# Side-chain recognition between a nanobody and a bacterial DNA-binding protein

An arginine stood out on this DNA-binding protein from Gammaproteobacteria. Projecting from a helix beside a patch of leucines and methionines, it offered a nanobody both a charged tip to pair with and a hydrocarbon stem to lean against.

Target sequence: MKIKLSPLEREALLLGLLSEFFSDQVSTGELLRRLRKDMLNMSQEEFSSLVKISRRTLSDIETDKGSQSLSVLGRAFRPFGLKIGLLPRSQQLLKKILEKEFEATDGQGKVK

Starting nanobody: EVQLVESGGGVVQPGRSLRLSCAASGFPIEDYYMHWVRQAPGKGLEWIGWIYSPSLTDYNPSLKSLVTISRDDSTNTLYLQMNSLRAEDTAIYYCARFYFFTTYTDNGYWGKGTLVTVSS

Predicted starting complex, target first:
Amino acid sequence: MKIKLSPLEREALLLGLLSEFFSDQVSTGELLRRLRKDMLNMSQEEFSSLVKISRRTLSDIETDKGSQSLSVLGRAFRPFGLKIGLLPRSQQLLKKILEKEFEATDGQGKVK
Amino acid sequence: EVQLVESGGGVVQPGRSLRLSCAASGFPIEDYYMHWVRQAPGKGLEWIGWIYSPSLTDYNPSLKSLVTISRDDSTNTLYLQMNSLRAEDTAIYYCARFYFFTTYTDNGYWGKGTLVTVSS
């Protein structure tokens, strides 16, 4: 059956997990495992069926094992509104990129 | 080009059931959260529910016992089954594709809606 998190609870959970991920506190595999368990409350069997990958493949992804295609990883993360892409290895560069994006969209009328 | 076209609306007697359809093109509906939303005359939008898969759905608690959302991936069609219709269910019914299963609706796509009138 379905999880009963409110929309706000789901958003808060996702933002927290992504913050840990962008800070290198969790791996890609641990991120997926946490999202599956905490956001959807699904077993590996249920979730692998949802995203159309084998249970073995899901287990490999969640334990950071194996060599998975971008297509497979993309399917695994799609239910959470995430896509596979490139991030800078430098945390300083990542912070600069994110600060630039938020400064450009900070409050209306801010740009004078 | 992403398009959503609702159909199946019309005049229906109270107590009857009605199934609405939403034909989607330009994307596979199985890859997105698909929503139903309605707007009664003179009122704001009321969210009905969404489906991501047969095993992952959610509904407005006030409507949960009266509606069922399903889809047919082979025809790329979303459905809304409504039961025990009442006059207060008179509304324009929209299907929509939103970016995520939360309240984020940027990059959302809406159909033009189909009118359901519940009247004796």
């Amino acid at each position: 059956m379905k999880i009963k998190l409110s929309p706000l609870e789901r958003e808060a959970l996702l933002l927290g997990l992504l913050s840990e991920f962008f800070s290198d506190q969790v791996s890609t595999g641990e991120l997926l495992r946490r999202l599956r368990k905490d956001m959807l409350n699904m077993s590996q069997e249920e979730f692998s069926s949802l995203v159309k990958i084998s249970r073995r493949t899901l287990s490999d992804i969640e334990t950071d094992k194996g060599s998975q295609s971008l297509s497979v990883l993309g399917r695994a993360f799609r239910p959470f509104g995430l896509k596979i892409g490139l991030l800078p290895r430098s945390q300083q560069l990542l912070k600069k990129i994110l600060e630039k994006e938020f400064e450009a969209t900070d409050g209306q009328g801010k740009v004078k | 080009e992403v398009q959503l076209v609702e159909s199946g609306g019309g005049v229906v007697q109270p107590g009857r059931s009605l199934r609405l359809s939403c034909a989607a093109s330009g994307f596979p509906i199985e890859d997105y959260y698909m929503h139903w939303v309605r707007q009664a005359p003179g009122k704001g939008l009321e969210w009905i529910g969404w489906i991501y898969s047969p095993s992952l759905t959610d509904y407005n608690p006030s409507l949960k016992s009266l509606v069922t959302i399903s889809r047919d991936d082979s025809t790329n069609t979303l459905y809304l089954q409504m039961n025990s219709l009442r006059a207060e269910d008179t509304a324009i019914y929209y299907c929509a594709r939103f970016y995520f299963f939360t309240t984020y609706t940027d990059n959302g796509y809406w159909g033009k809606g189909t009118l359901v009138t519940v009247s004796s």

All structures and effects on binding here were a model's predictions, presumably reasonable but never measured. Residues are numbered sequentially along each chain, without an antibody numbering scheme. Every swap was made in the binder, and each step was compared with the template, the best design up to that point.

## 1. p.Leu56Glu and p.Phe101Met

Leu56, in the binder's CDR2 loop, rested on target Leu40 and Met42, while Phe101 in CDR3 lay against target Arg10 and Met39. When glutamate and methionine took their places, predicted affinity fell sharply.

The variant had no reliable pose. Placing a charge against nonpolar side chains was a plausible cost, although the two swaps could not be judged separately.

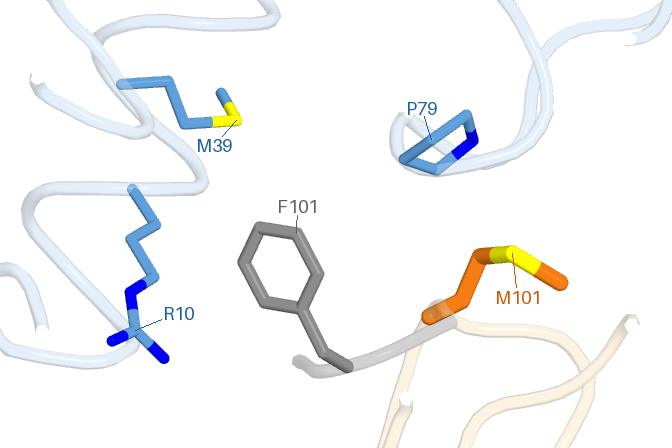
The p.Phe101Met variant is laid onto the template's pose, with the old side chain gray, the new one orange, and target Arg10, Met39 and Pro79 blue. Dashes in these pictures mark polar contacts in a single prediction; the text counts only contacts that most of the models share.

## 2. p.Leu56Asp and p.Tyr104Asn

This step replaced Leu56 again, together with CDR3 Tyr104, which lay on target Glu11 and hydrogen-bonded to it. The pair badly hurt modelled binding.

No dependable arrangement emerged. Aspartate was probably ill suited to target Leu40 and Met42, and asparagine may have lacked the reach of tyrosine.

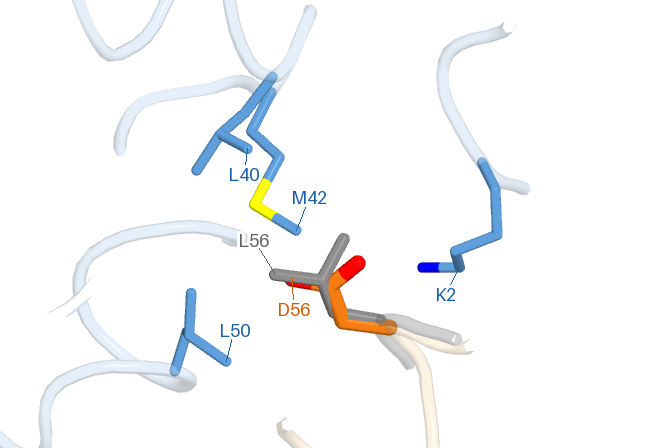
The p.Leu56Asp variant is laid onto the template's pose near target Lys2, Leu40, Met42 and Leu50.

## 3. p.Asp31Gln and p.Tyr52Trp

Asp31 in CDR1 only grazed target Arg78, whereas Tyr52 in CDR2 sat against target Leu50 and Pro79. The two swaps were expected to weaken binding.

The binder could not be placed with confidence. Tryptophan may have been too bulky for the tyrosine's seat, and losing a negative charge near the arginine may also have mattered.

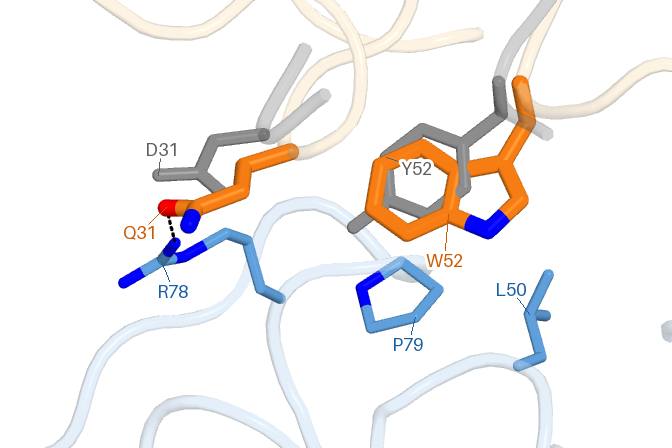
The swaps p.Tyr52Trp and p.Asp31Gln are shown with target Leu50, Arg78 and Pro79.

## 4. p.Leu56Gly and p.Tyr104Arg

The leucine on target Leu40 and Met42 became glycine, and the tyrosine on target Glu11 became arginine. Computed affinity was far lower than the template's.

Arginine could in principle have paired with Glu11, but no trustworthy pose supported this. Glycine removed the leucine side chain without adding a charge, suggesting that lost packing might itself be costly.

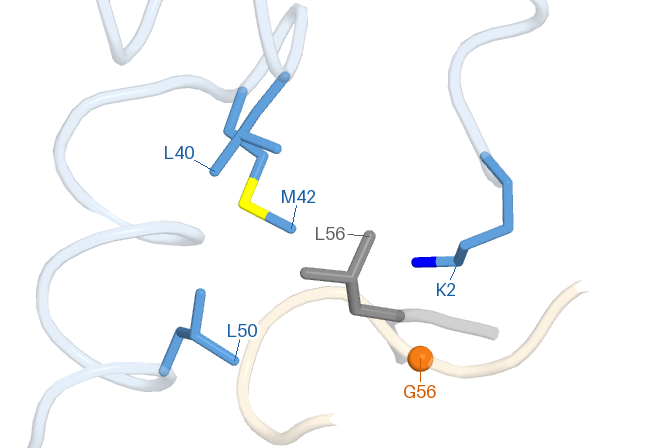
The p.Leu56Gly variant is overlaid on the template's pose beside target Lys2, Leu40, Met42 and Leu50.

## 5. p.Asp58Glu and p.Phe101Met

Both original residues met target Arg10: CDR2 Asp58 through a salt bridge, and Phe101 through packing that extended to target Met39. In predicted binding, the variant held a large advantage, and it became the template.

Glu58 and Met101 kept those partners, but the pose shifted. Binder Phe100 gained contact with target Met39, and framework Val37 and Leu45 met target Val111. Glutamate's extra methylene and methionine's flexibility may have let the binder settle more closely while preserving the bridge. Since Met101 was acceptable here, Glu56 became the likelier cause of the loss in step 1.

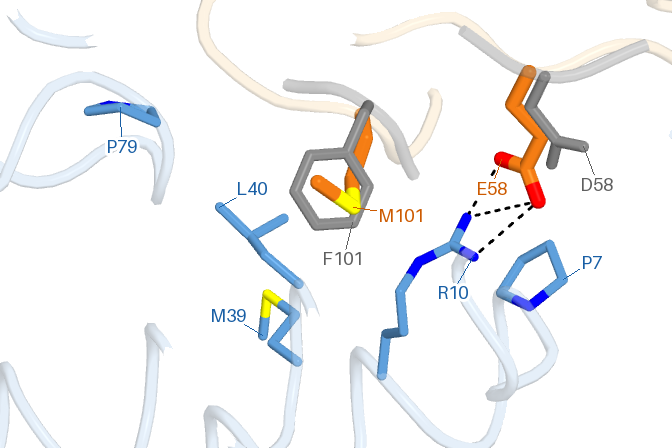
The swaps p.Phe101Met and p.Asp58Glu are shown with target Pro7, Arg10, Met39, Leu40 and Pro79.

## 6. p.Leu56Ile and p.Glu58Arg

Binder Leu56 now touched target Ile3, Leu40, Met42 and Leu50, while Glu58 held the bridge to target Arg10. Here the swaps greatly lowered predicted binding.

The pose was uncertain. Setting one arginine opposite another probably turned attraction into repulsion, which obscured any effect of isoleucine's different branching.

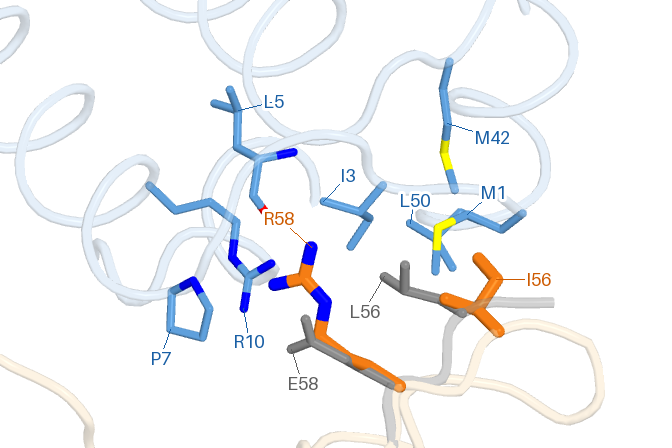
The variant with p.Leu56Ile and p.Glu58Arg is laid onto the template's pose among target Met1, Ile3, Leu5, Pro7, Arg10, Met42 and Leu50.

## 7. p.Asp31Tyr and p.Thr105Asn

In the template, Asp31 made a backbone hydrogen bond with target Arg78, and CDR3 Thr105 bonded backbone to backbone with target Gly109. When tyrosine and asparagine were introduced, predicted affinity rose, and both were carried forward.

Tyr31 lay against Arg78, Asn105 hydrogen-bonded to target Glu11, and binder Thr102 gained contact with target Pro7. Either the ring's broad surface or the amide's ability to donate a hydrogen bond could have supplied the gain.

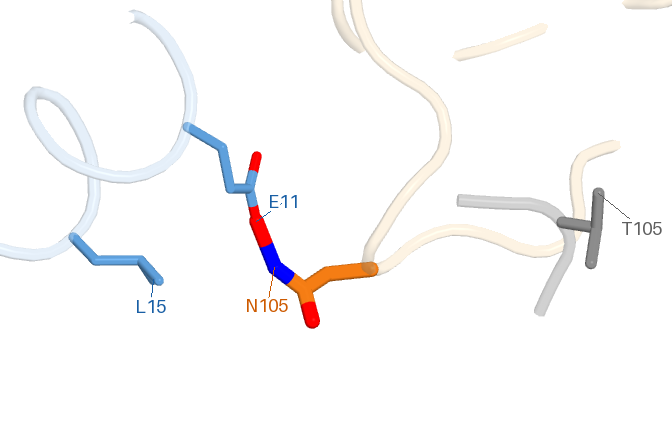
The swap p.Thr105Asn is shown near target Glu11 and Leu15, with the old binder laid onto the new pose.

## 8. p.Met101Phe and p.Asn105Ser

This step concerned Met101, lodged against target Ile3, Arg10 and Met39, and Asn105, bonded to target Glu11. The swaps hurt modelled binding.

The restored phenylalanine touched target Arg10, Met39 and Leu40 and made a backbone hydrogen bond with the arginine, but no longer met Ile3. Ser105 found no stable partner, perhaps because it was too short. Either loss could have outweighed the new contacts.

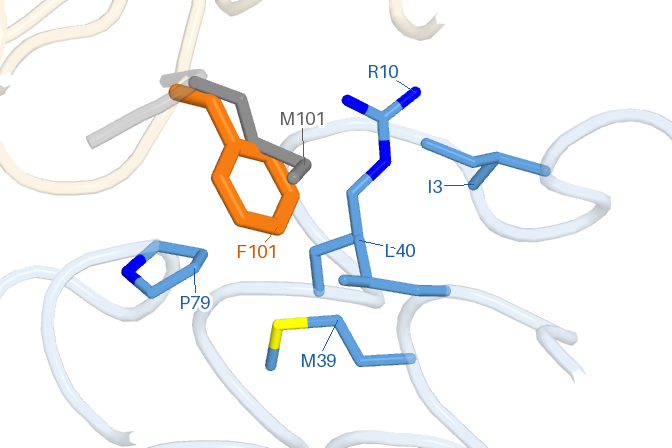
The swap p.Met101Phe is shown with target Ile3, Arg10, Met39, Leu40 and Pro79.

## 9. p.Phe100Met and p.Thr102Arg

In CDR3, Phe100 spanned target Leu14, Met39 and Phe80, and Thr102 touched target Pro7. Replacing them was expected to weaken binding.

Met100 retained Leu14 and Met39 but missed Phe80. Arg102 still touched Pro7, while binder Tyr104 lost its packing against target Glu11. Giving up the contact between two aromatic rings was a plausible cost, though the added charge could have contributed.

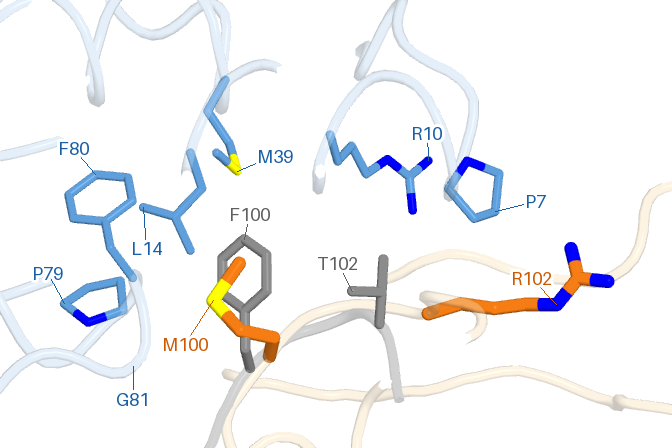
The swaps p.Phe100Met and p.Thr102Arg are shown with target Pro7, Arg10, Leu14, Met39, Pro79, Phe80 and Gly81.

## 10. p.Phe100Leu and p.Tyr104Trp

The same phenylalanine was exchanged along with Tyr104, which lay against target Leu8 and Glu11. Computed affinity was lower than the template's.

Leu100 reached target Leu14 and Phe80 but not Met39, and Trp104 made no lasting contact. Like methionine, leucine covered only part of the patch, suggesting that a ring's breadth was useful there.

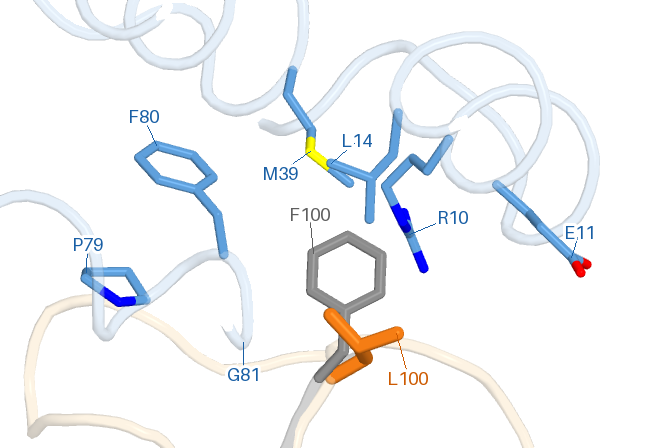
The swap p.Phe100Leu is shown with target Arg10, Glu11, Leu14, Met39, Pro79, Phe80 and Gly81.

## 11. p.Tyr31Arg and p.Tyr52Glu

Charged residues replaced two binder tyrosines, Tyr31 on target Arg78 and Tyr52 on target Leu50 and Pro79. Predicted binding strongly favored the template.

No convincing pose remained. Arg31 may have been repelled by Arg78, and Glu52 would have brought a carboxylate to a surface offering little to replace its water.

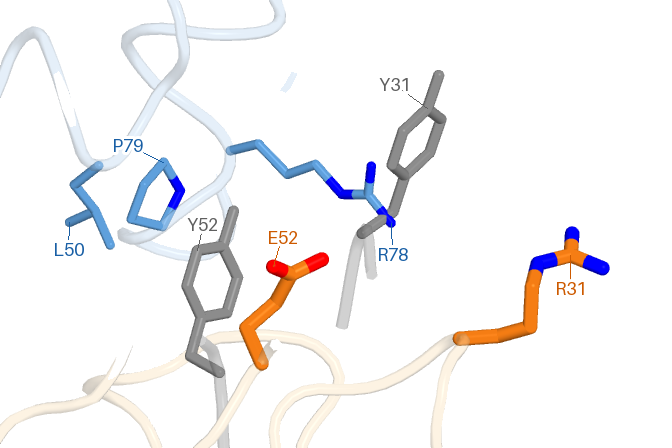
The swaps p.Tyr52Glu and p.Tyr31Arg are shown with target Leu50, Arg78 and Pro79.

## 12. p.Glu58Tyr and p.Tyr104Ile

Binder Glu58 paired with target Arg10, and Tyr104 rested on target Leu8 and Glu11. Here the swaps lowered modelled binding steeply.

Tyr58 touched target Pro7 in place of the salt bridge, Ile104 had no consistent partner, and binder Met101 lost target Ile3. Packing against proline was probably poor compensation for the charge pair.

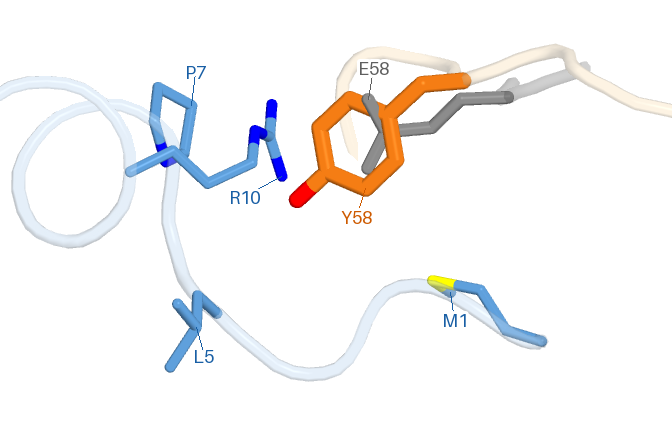
The swap p.Glu58Tyr is shown with target Met1, Leu5, Pro7 and Arg10.

## 13. p.Tyr31Glu and p.Glu58Asp

Binder Tyr31 lay on target Arg78, and Glu58 bridged to target Arg10. When glutamate and aspartate were put in, predicted affinity fell sharply.

Yet both arginines formed salt bridges, and Glu31 also made a backbone hydrogen bond with Arg78. Elsewhere, binder Met101 lost target Ile3, and binder Thr102 lost target Pro7. The shorter acid at 58 may have kept its bridge at the expense of neighboring packing.

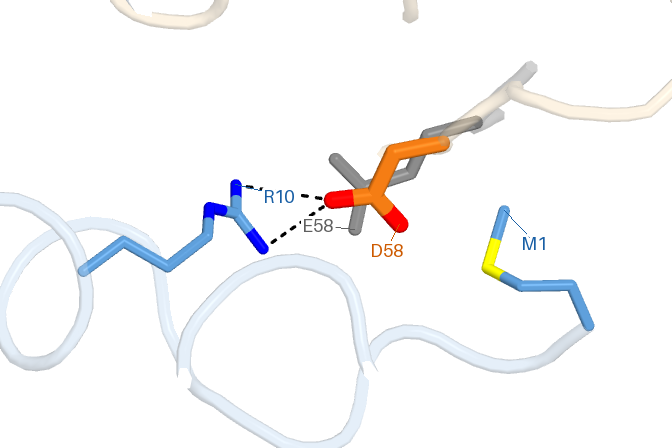
The swap p.Glu58Asp is shown with target Met1 and Arg10.

## 14. p.Tyr52Phe and p.Ser53Met

This step altered neighbors in CDR2: Tyr52, on target Leu50 and Pro79, and Ser53, which just brushed Leu50. The pair severely hurt predicted binding.

Phe52 met target Arg78 and Pro79, while Met53 took over Leu50. The larger residue at 53 may have displaced the ring, or the missing hydroxyl may have mattered. The contacts did not explain the size of the loss.

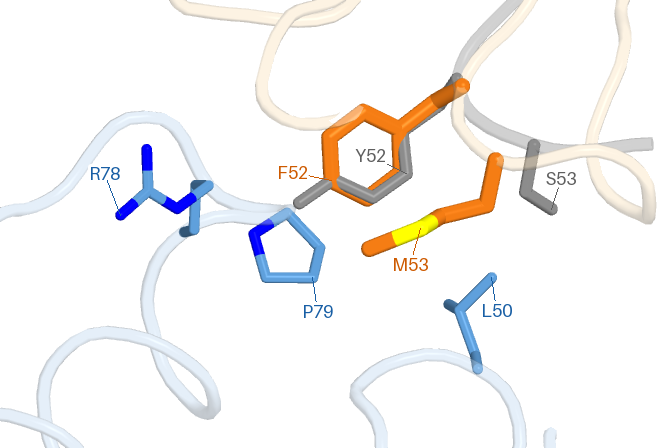
The swaps p.Tyr52Phe and p.Ser53Met are shown with target Leu50, Arg78 and Pro79.

## 15. p.Tyr31Ile and p.Leu56Val

Binder Tyr31 leaned on target Arg78, and Leu56 sat among target Ile3, Met42 and Leu50. Their replacements were expected to weaken binding greatly.

Ile31 still touched Arg78, but Val56 only skimmed Met42 and Leu50, and neither it nor binder Met101 reached Ile3. Valine, a carbon shorter than leucine, probably left this patch underfilled despite being nonpolar.

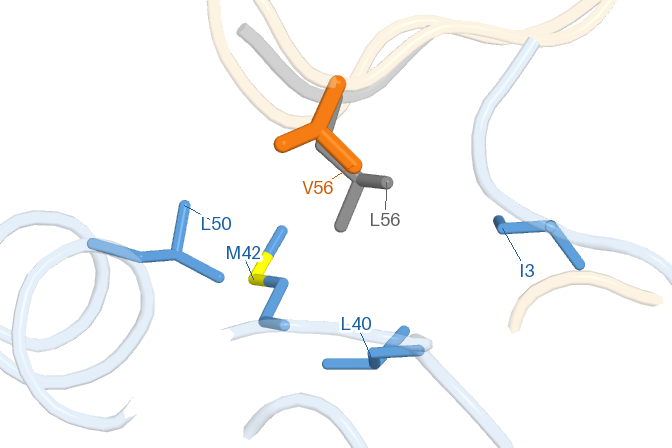
The swap p.Leu56Val is shown with target Ile3, Leu40, Met42 and Leu50.

## 16. p.Tyr31Glu and p.Phe98Thr

The tyrosine on target Arg78 was exchanged together with CDR3 Phe98, which had no persistent contact with the target. Computed affinity was higher than the template's, and both swaps were kept.

Glu31 lay against Arg78 without a salt bridge, Thr98 likewise had no settled target contact, and binder Tyr104 lost its packing on target Glu11. These contacts did not explain the gain, though Thr98 might have altered how CDR3 sat. Because Glu31 was tolerated here, Asp58 became the likelier source of the loss in step 13.

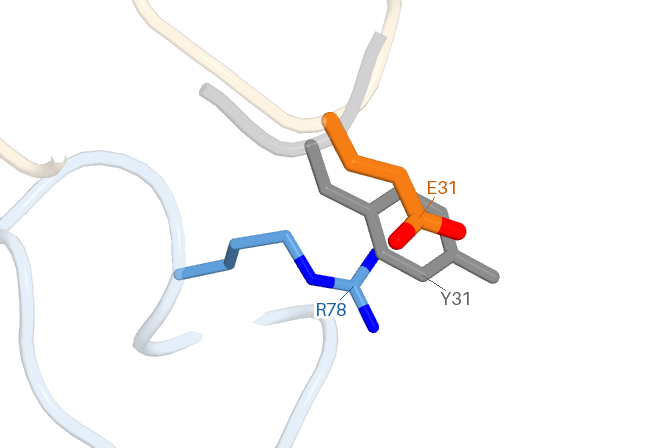
The swap p.Tyr31Glu is shown with target Arg78.

## What the target asked of a binder

The design from step 16 was the best overall, with a confidently modelled interface and predicted binding far above the start. It carried p.Asp31Glu, p.Asp58Glu, p.Phe98Thr, p.Phe101Met and p.Thr105Asn.

Final nanobody: EVQLVESGGGVVQPGRSLRLSCAASGFPIEEYYMHWVRQAPGKGLEWIGWIYSPSLTEYNPSLKSLVTISRDDSTNTLYLQMNSLRAEDTAIYYCARTYFMTTYNDNGYWGKGTLVTVSS

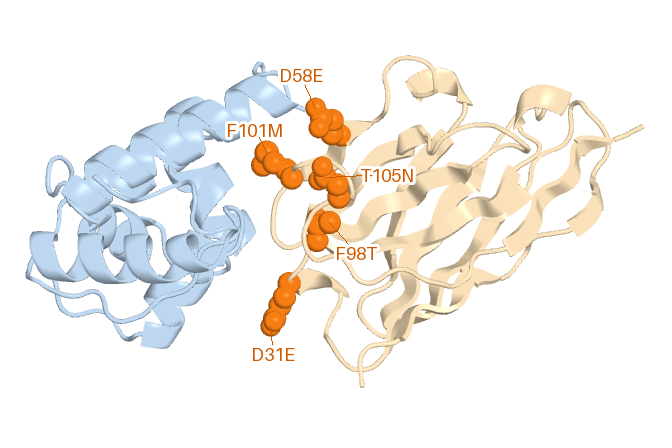
The final complex is shown with the target pale blue, the binder pale orange and the side chains that differ from the start as orange spheres.

Swaps always came in pairs, so preferences at single positions remained inferences. The predictions favored meeting target Arg10 in two ways, with glutamate at binder position 58 for its charge and methionine at 101 to pack against it and the neighboring Ile3 and Met39.

Around that center, they favored close nonpolar fit. Binder Leu56 covered target Ile3, Leu40, Met42 and Leu50, and binder Phe100 spanned target Leu14, Met39 and Phe80. Binder Tyr52 lay on target Leu50 and Pro79. Two binder residues that were never varied completed the interface: Tyr33 rested on Pro79 and hydrogen-bonded to its backbone, and Trp50 touched Ile3. Position 31 was more permissive, with either tyrosine or glutamate against target Arg78 in improved designs.

The predictions disfavored shortening or charging the side chain at 56, and shortening, neutralizing or reversing the acid at 58. They also disfavored every variant that replaced Tyr52, Phe100 or Tyr104, although the last was not among the final contacts. Above all, they favored pairing with the target's Arg10 in a way that left the surrounding nonpolar packing intact.